BET3 is a subunit of the trafficking protein particle (TRAPP) complex, which helps direct vesicle traffic to the Golgi. The site of interest is a largely hydrophobic face built from helices, with an exposed strand at one end and polar residues around the rim.

The target sequence: MVSTTQSRSLKAMGEEIWKNKTEKINTELFTLTYGSIVAQLCQDYERDFNKVNDHLYSMGYNIGCRLIEDFLARTALPRCENLVKTSEVLSKCAFKIFLNITPNITNWSHNKDTFSLILDENPLADFVELPMDAMKSLWYSNILCGVLKGSLEMVQLDCDVWFVSDILRGDSQTEIKVKLNRILKDEIPIGED

The starting design, a 63-residue minibinder with a short strand and three helices: GFKFSALAAKEFILAMLNDLRGWPHGEEAREIVKGITRDQIEAAKAAGDTKAVRNFEDILANI

In silico complex, binder last:
């Protein structure tokens, strides 16, 4: 379980890297680009939003597999011991360093294999309003779940990651759930340091 | 507005466009994103934000 001291240290690291070690740009290019890509996928899949959701997930998975290397290089963080520590690294460092947000961690299962990320802000969805048919089944930001899946898998955590709710769909909050299914075996022999 | 890591924005945008290569409207999406990028360059120039201009020009050059 992550201690209060470790949580404060992770927060300070994320804030320091964002503030002093990250070149920043306004999000408008990204937000508009993402919107145009989602719109194009909706057109290409003839508004079959489940297929759009899956495509966004797959796209995010590939991105996540690459981003984790940059994240580990920038933070020099050791391999996390468990999902609880992993959740604090995600909330205090990863989301902070890349998107300048700090999702709230909540809704822990008793056995600590499942938690929620609550996004008070979602830069991907800024200024987005969904048409009624999309509100029923589109997870507009599903790329985030893919990124989380890919990055967590690269640090040996085989997780399910999915949206529970989204303000864009008329829900009261934006919530991503993460469930650890198993820890993957490290294929690189430890003795080869 | 919000701010992103410039590195993350570039990586996400290029990866998303690369994923769409060969899709029915993938080249159309690429041209739309080039247009958006050009508009953002002009806005950054108007704001005097030379770092943003360089970052957007780098992104545009790689699209």
């Amino acid at each position: 379980m992550v201690s209060t001291t470790q949580s404060r240290s992770l927060k300070a690291m994320g804030e320091e890297i964002w503030k002093n070690k990250t070149e920043k740009i306004n999000t408008e290019l990204f937000t508009l680009t993402y919107g145009s890509i989602v719109a194009q996928l909706c057109q290409d899949y003839e508004r079959d939003f489940n297929k759009v959701n899956d495509h966004l997930y797959s796209m995010g998975y590939n991105i996540g597999c690459r981003l984790i290397e940059d994240f580990l290089a920038r933070t020099a963080l050791p391999r996390c011991e468990n999902l609880v520590k992993t959740s604090e690294v995600l909330s205090k460092c990863a989301f902070k360093i890349f998107l300048n947000i700090t999702p709230n961690i909540t809704n822990w299962s008793h056995n600590k294999d499942t938690f929620s990320l609550i996004l008070d802000e979602n830069p991907l969805a800024d200024f987005v309003e969904l048409p009624m048919d999309a509100m029923k089944s589109l997870w507009y930001s599903n790329i985030l779940c893919g990124v989380l899946k890919g990055s967590l898998e690269m640090v040996q955590l085989d997780c399910d990651v999915w949206f529970v709710s989204d303000i864009l769909r008329g829900d009261s909050q934006t919530e991503i759930k993460v469930k650890l299914n198993r820890i993957l075996k490290d294929e690189i022999p430890i003795g080869e340091d | 507005g919000f701010k992103f890591s410039a590195l993350a924005a570039k990586e996400f945008i290029l990866a998303m466009l690369n994923d769409l290569r060969g899709w029915p409207h993938g080249e159309e999406a690429r041209e739309i994103v080039k247009g958006i990028t050009r508009d953002q360059i002009e806005a950054a120039k108007a704001a005097g934000d030379t770092k943003a201009v360089r970052n957007f020009e780098d992104i545009l050059a790689n699209i």

The binder's strand pairs with the target's around target I25, while its first helix lies across target F30, I37, M59 and I63. Each mutant carries swaps in the binder and is compared with the working design, the best one so far. All structures and outcomes here are computed predictions, with nothing measured in a lab.

## Q40V

Does Q40V make the binder less sticky toward BET3? Yes, it is predicted to be less sticky. In the second helix, binder Q40 rests against target E28 and L29. Valine keeps only L29, probably because it is too short to reach E28. The starting design remains the working design.

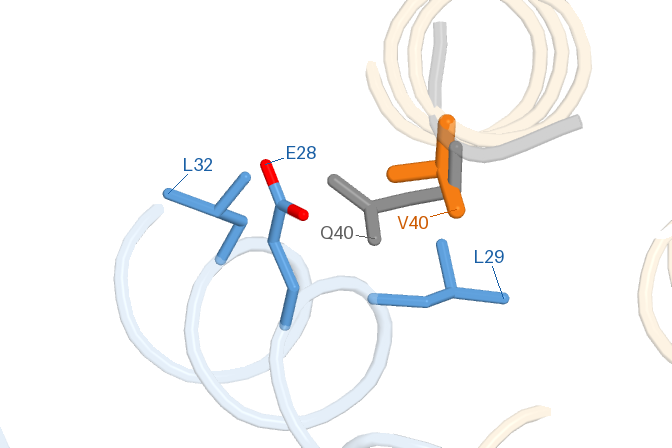
Q40V beside target E28, L29 and L32, with the old side chain in gray, the new one in orange and target residues in blue. Throughout, dashed lines are the polar contacts of just the one model drawn; the text counts only contacts that most of the models share.

## K3H

What effect does K3H have on predicted binding? None. The strand's lysine touches target W18, K24 and I25 and hydrogen-bonds to N26. Histidine gives up K24 and the hydrogen bond but still lies against W18, I25 and N26, which seems sufficient. The lysine stays.

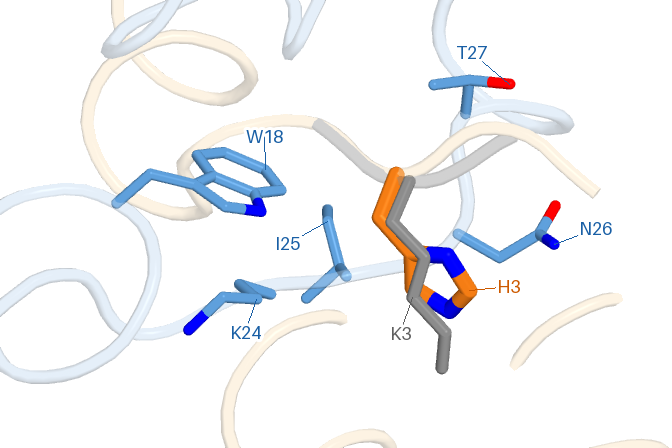
K3H with target W18 and the stretch from K24 to T27.

## L20W

Does L20W disrupt association with the target? Yes, modelled association suffers. Leucine in the first helix nestles against target I37 and M59, whereas tryptophan meets only I37. Binder W23 picks up target L41, but the bulky new ring appears to fit this spot less well, so leucine is kept.

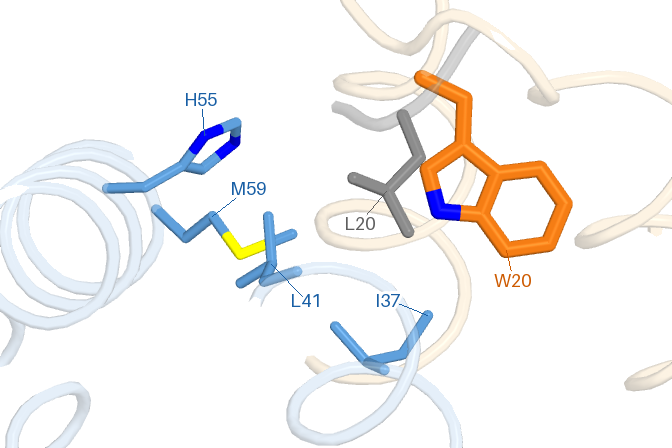
L20W among target I37, L41, H55 and M59.

## K3S+E28W

Is the binder less sticky with K3S+E28W? Yes, its predicted hold weakens, and both swaps are dropped. Serine only grazes the target residues that lysine engages, and binder position 28 hardly reaches target Q40 with either side chain. Binder A9 and N55 also lose target I25. A looser strand region is plausible, though neither swap is tested alone.

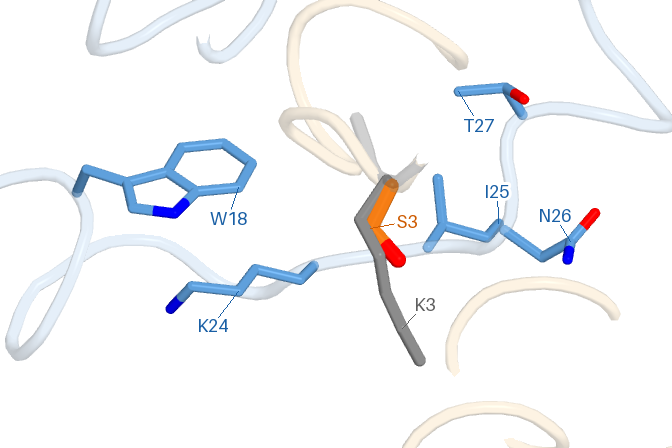
K3S near target W18, K24, I25 and N26.

## F4D

Which word describes the predicted effect of F4D on binding? Decline. Binder F4 makes a backbone hydrogen bond with target I25 and sets its ring against T27, F30, L99 and P123. Aspartate holds no lasting contact, the binder shifts position, and binder F2 loses its bonds to target T27. Burying a charge in such oily surroundings is probably too costly, and the swap is discarded.

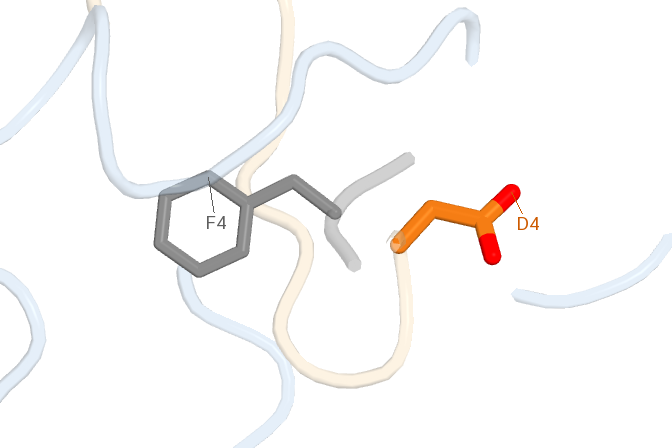
F4D, with the old binder laid onto the new pose.

## F4S+L17V

Does F4S+L17V disrupt association? No, predicted association is about the same. Serine loses the ring's contacts yet preserves the backbone bond to target I25, while L17V removes only a faint touch on target I37. Although the swaps come together, this suggests that strand pairing matters more at binder position 4 than an aromatic ring does. Neither swap is adopted.

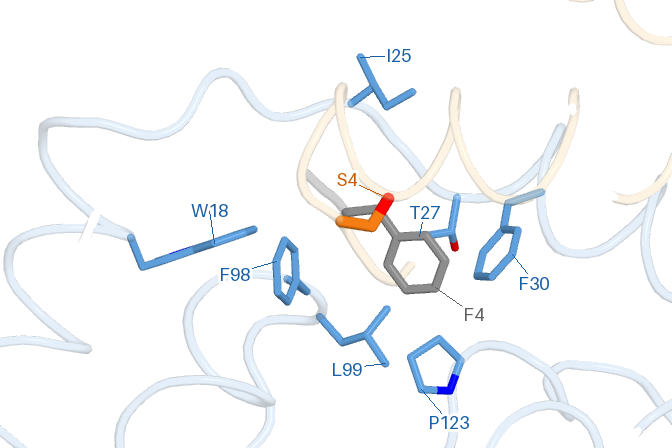
F4S with target I25, T27, F30, L99 and P123.

## V33S+Q40H

With V33S+Q40H, does the binder lose stickiness? Yes, according to the prediction. Serine trades valine's nonpolar contact with target T33 for a hydrogen bond, and binder I13 loses T33 as well. Histidine keeps target E28 and L29 and adds a hydrogen bond to E28. The new bonds may not repay the lost packing, but either swap could be responsible, and both are set aside.

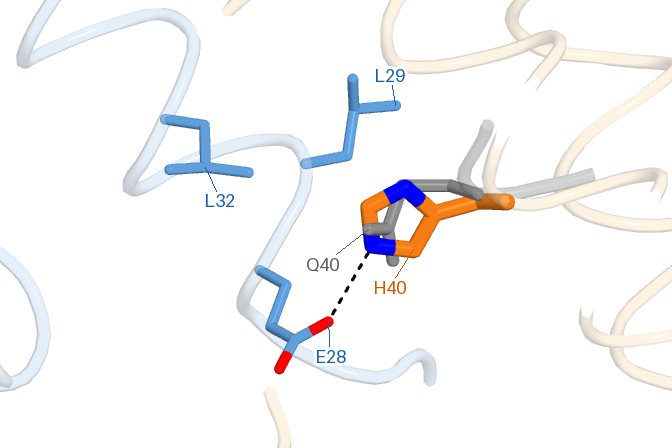
Q40H next to target E28, L29 and L32.

## A29T

What is the verdict on A29T? Improvement, and the predicted gain is large. Alanine in the second helix scarcely reaches target Q40, while threonine makes contact with target I37. Its slightly larger, branched side chain likely fills a gap, offering both a methyl and a hydroxyl where the hydrophobic face meets the polar rim. A29T enters the working design.

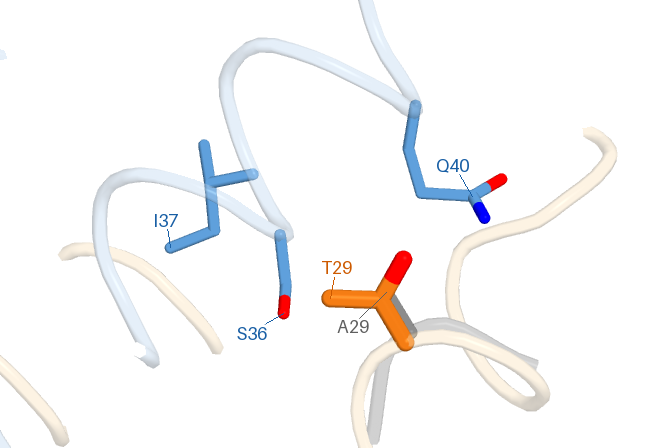
A29T facing target S36, I37 and Q40.

## F4M

Does F4M disrupt the binder's association with BET3? No, it is predicted to promote it. Methionine keeps the backbone bond to target I25 and the contacts with T27, F30 and L99, giving up P123. Elsewhere, binder Q40 gains contact with target E28, and binder K3 loses target K24 and I25. A flexible hydrophobic chain may settle in more comfortably, though the contacts alone don't explain the gain. F4M joins A29T.

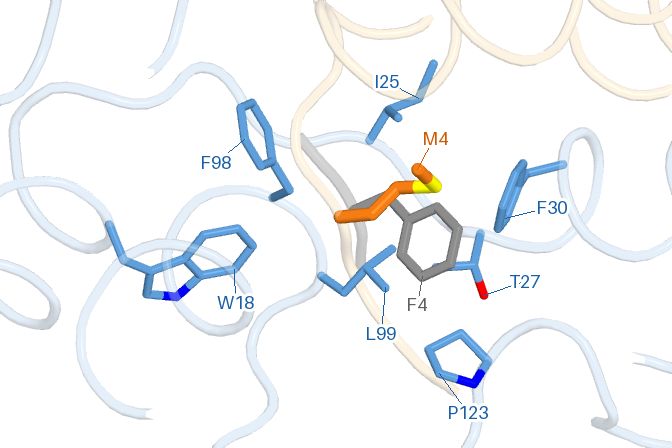
F4M amid target I25, T27, F30, L99 and P123.

## F12L

Does F12L leave the binder less sticky? No, it is predicted to be about equally sticky. Binder F12 reaches from the first helix to target F30, I63, L67, I143 and V147. Leucine retains just F30 and I63, and why that loss costs so little is unclear. The working design keeps phenylalanine.

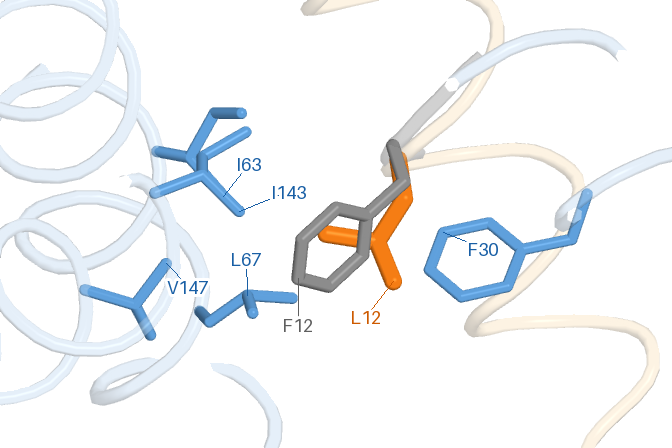
F12L surrounded by target F30, I63, L67, I143 and V147.

## T29H

What does T29H bring to predicted binding? Decline. In the current working design, binder T29 hydrogen-bonds to target Q40. Histidine bonds to target S36 instead and touches I37 and Q40, but nearby binder H25 loses its hydrogen bonds to target Q40 and D44. The larger ring may crowd this polar network, and threonine stays.

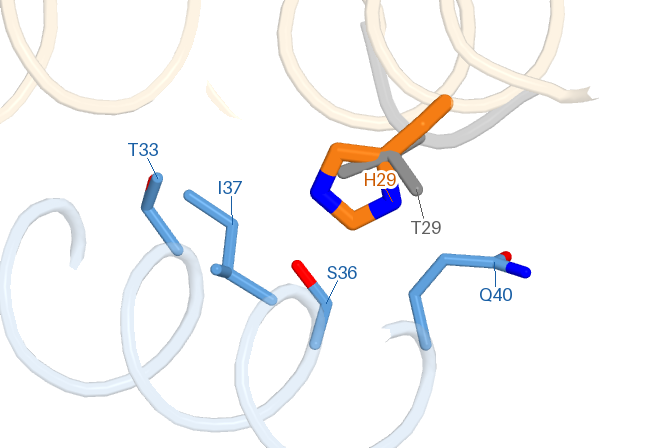
T29H opposite target T33, S36, I37 and Q40.

## L7Y+F56L

Is association disrupted by L7Y+F56L? No, computed association improves. Binder L7 merely brushes target D70, whereas tyrosine lies against L67, D70 and F98, a mixed patch that suits a ring with a polar tip. In the third helix, F56L keeps target I25 and lets go of L29. Tyrosine's broader contact is a tempting explanation, but the credit belongs to the pair, and both are carried forward.

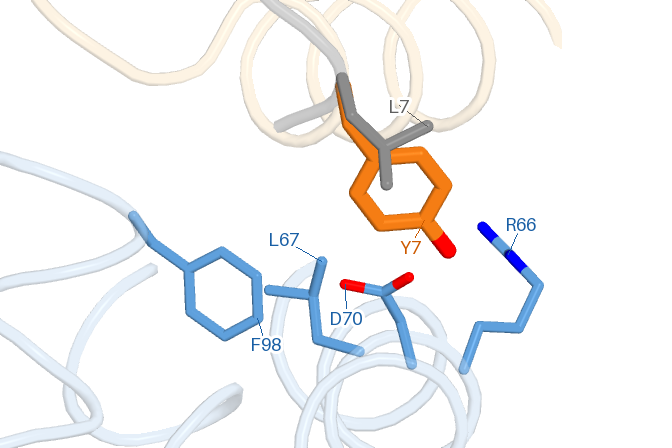
L7Y alongside target R66, L67, D70 and F98.

## L20K

Does the binder become less sticky with L20K? Yes, it is expected to. Leucine now touches target I37, Q40 and M59, while lysine finds no stable partner, and binder W23 comes away from target D44 and Y45. A charge seems ill suited to this mostly hydrophobic spot, so leucine remains.

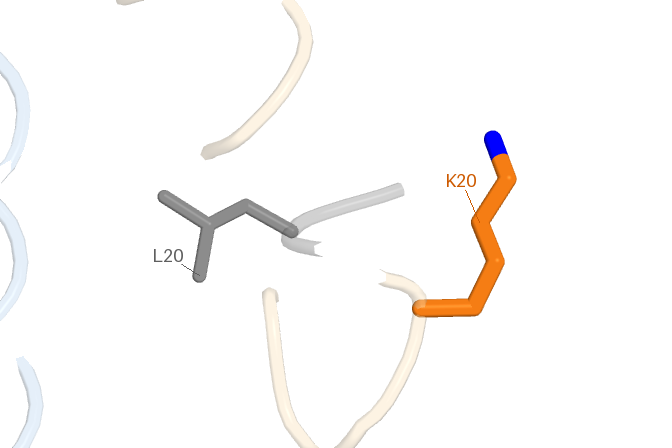
L20K, with the previous binder superimposed on the new pose.

## F2K+H25R

What change in predicted binding follows F2K+H25R? None. Lysine preserves the backbone pairing with target T27 and exchanges phenylalanine's other contacts there for salt bridges to target E121 and D126. Arginine keeps histidine's contacts with target Q40 and Q43 but loses the hydrogen bond to D44. Gains and losses may cancel, or both may be small. The working design is unchanged.

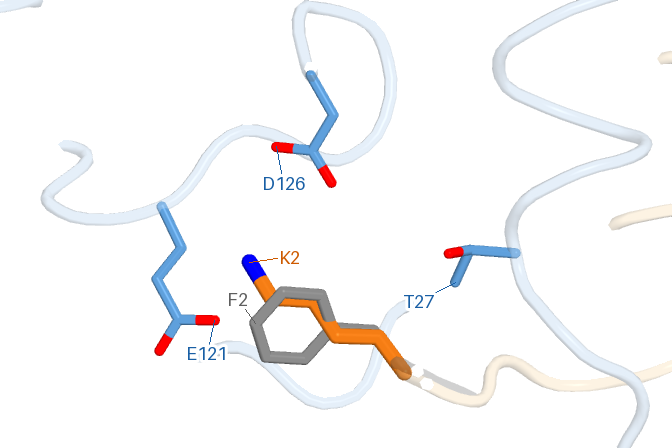
F2K near target T27, E121 and D126.

## D19M+A52T

Does D19M+A52T disrupt association? Yes, predicted association weakens, and neither swap is kept. Methionine still touches target M59 and adds N62, but it forfeits aspartate's hydrogen bond to target H55. Binder position 52 only skims the target before and after. The missing bond is a reasonable suspect, though the pair leaves the cause open.

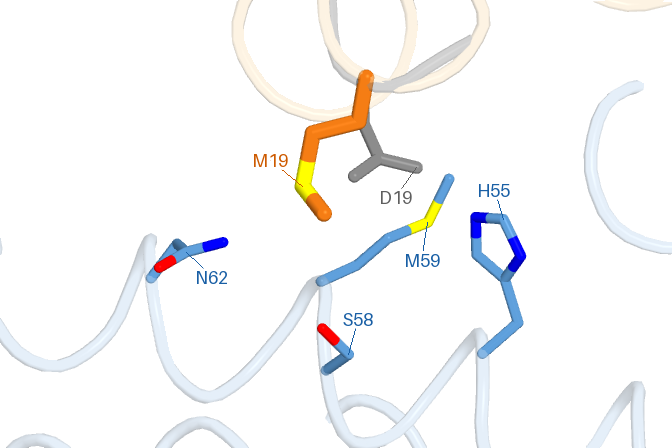
D19M with target H55, S58, M59 and N62.

## What BET3 wants from a binder

The best design carries F4M+L7Y+A29T+F56L. It ranks far above the start in predicted binding, and its interface is modelled with confidence.

Its sequence: GFKMSAYAAKEFILAMLNDLRGWPHGEETREIVKGITRDQIEAAKAAGDTKAVRNLEDILANI

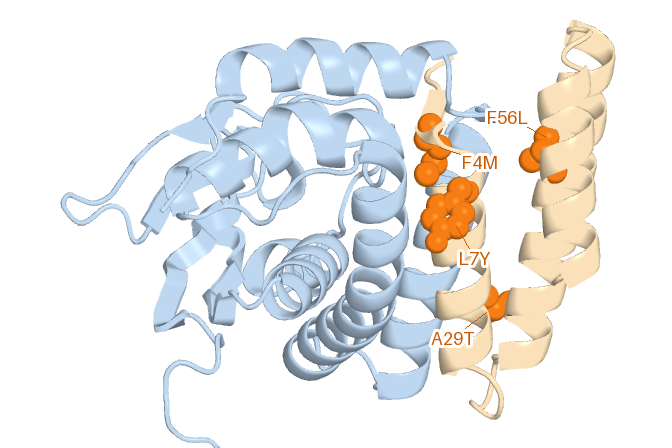
The final complex, with the target in pale blue, the binder in pale orange and side chains that differ from the start as orange spheres.

The predictions favor a binder whose opening residues pair, backbone to backbone, with target T27, I25 and F98. Methionine does best among the residues tried at binder position 4. Along the first helix, hydrophobic binder residues F12, I13, M16 and L20 cover the target's oily face. Position 12 tolerates leucine, and position 20 prefers it to tryptophan or lysine.

Toward the rim, the clearest preference is for a small, branched threonine at binder position 29, which beats both alanine and histidine. Tyrosine at 7 is favored together with leucine at 56. Binder Q40 is worth keeping, as is probably D19, while positions 2, 3 and 25 show some room for variation.

The predictions argue against aspartate at binder position 4, charge or bulk at 20, a ring as large as histidine's at 29 and a short valine at 40. They also caution against judging a swap by its new hydrogen bonds or salt bridges alone, since mutants that gain them can lose contacts elsewhere and come out no better.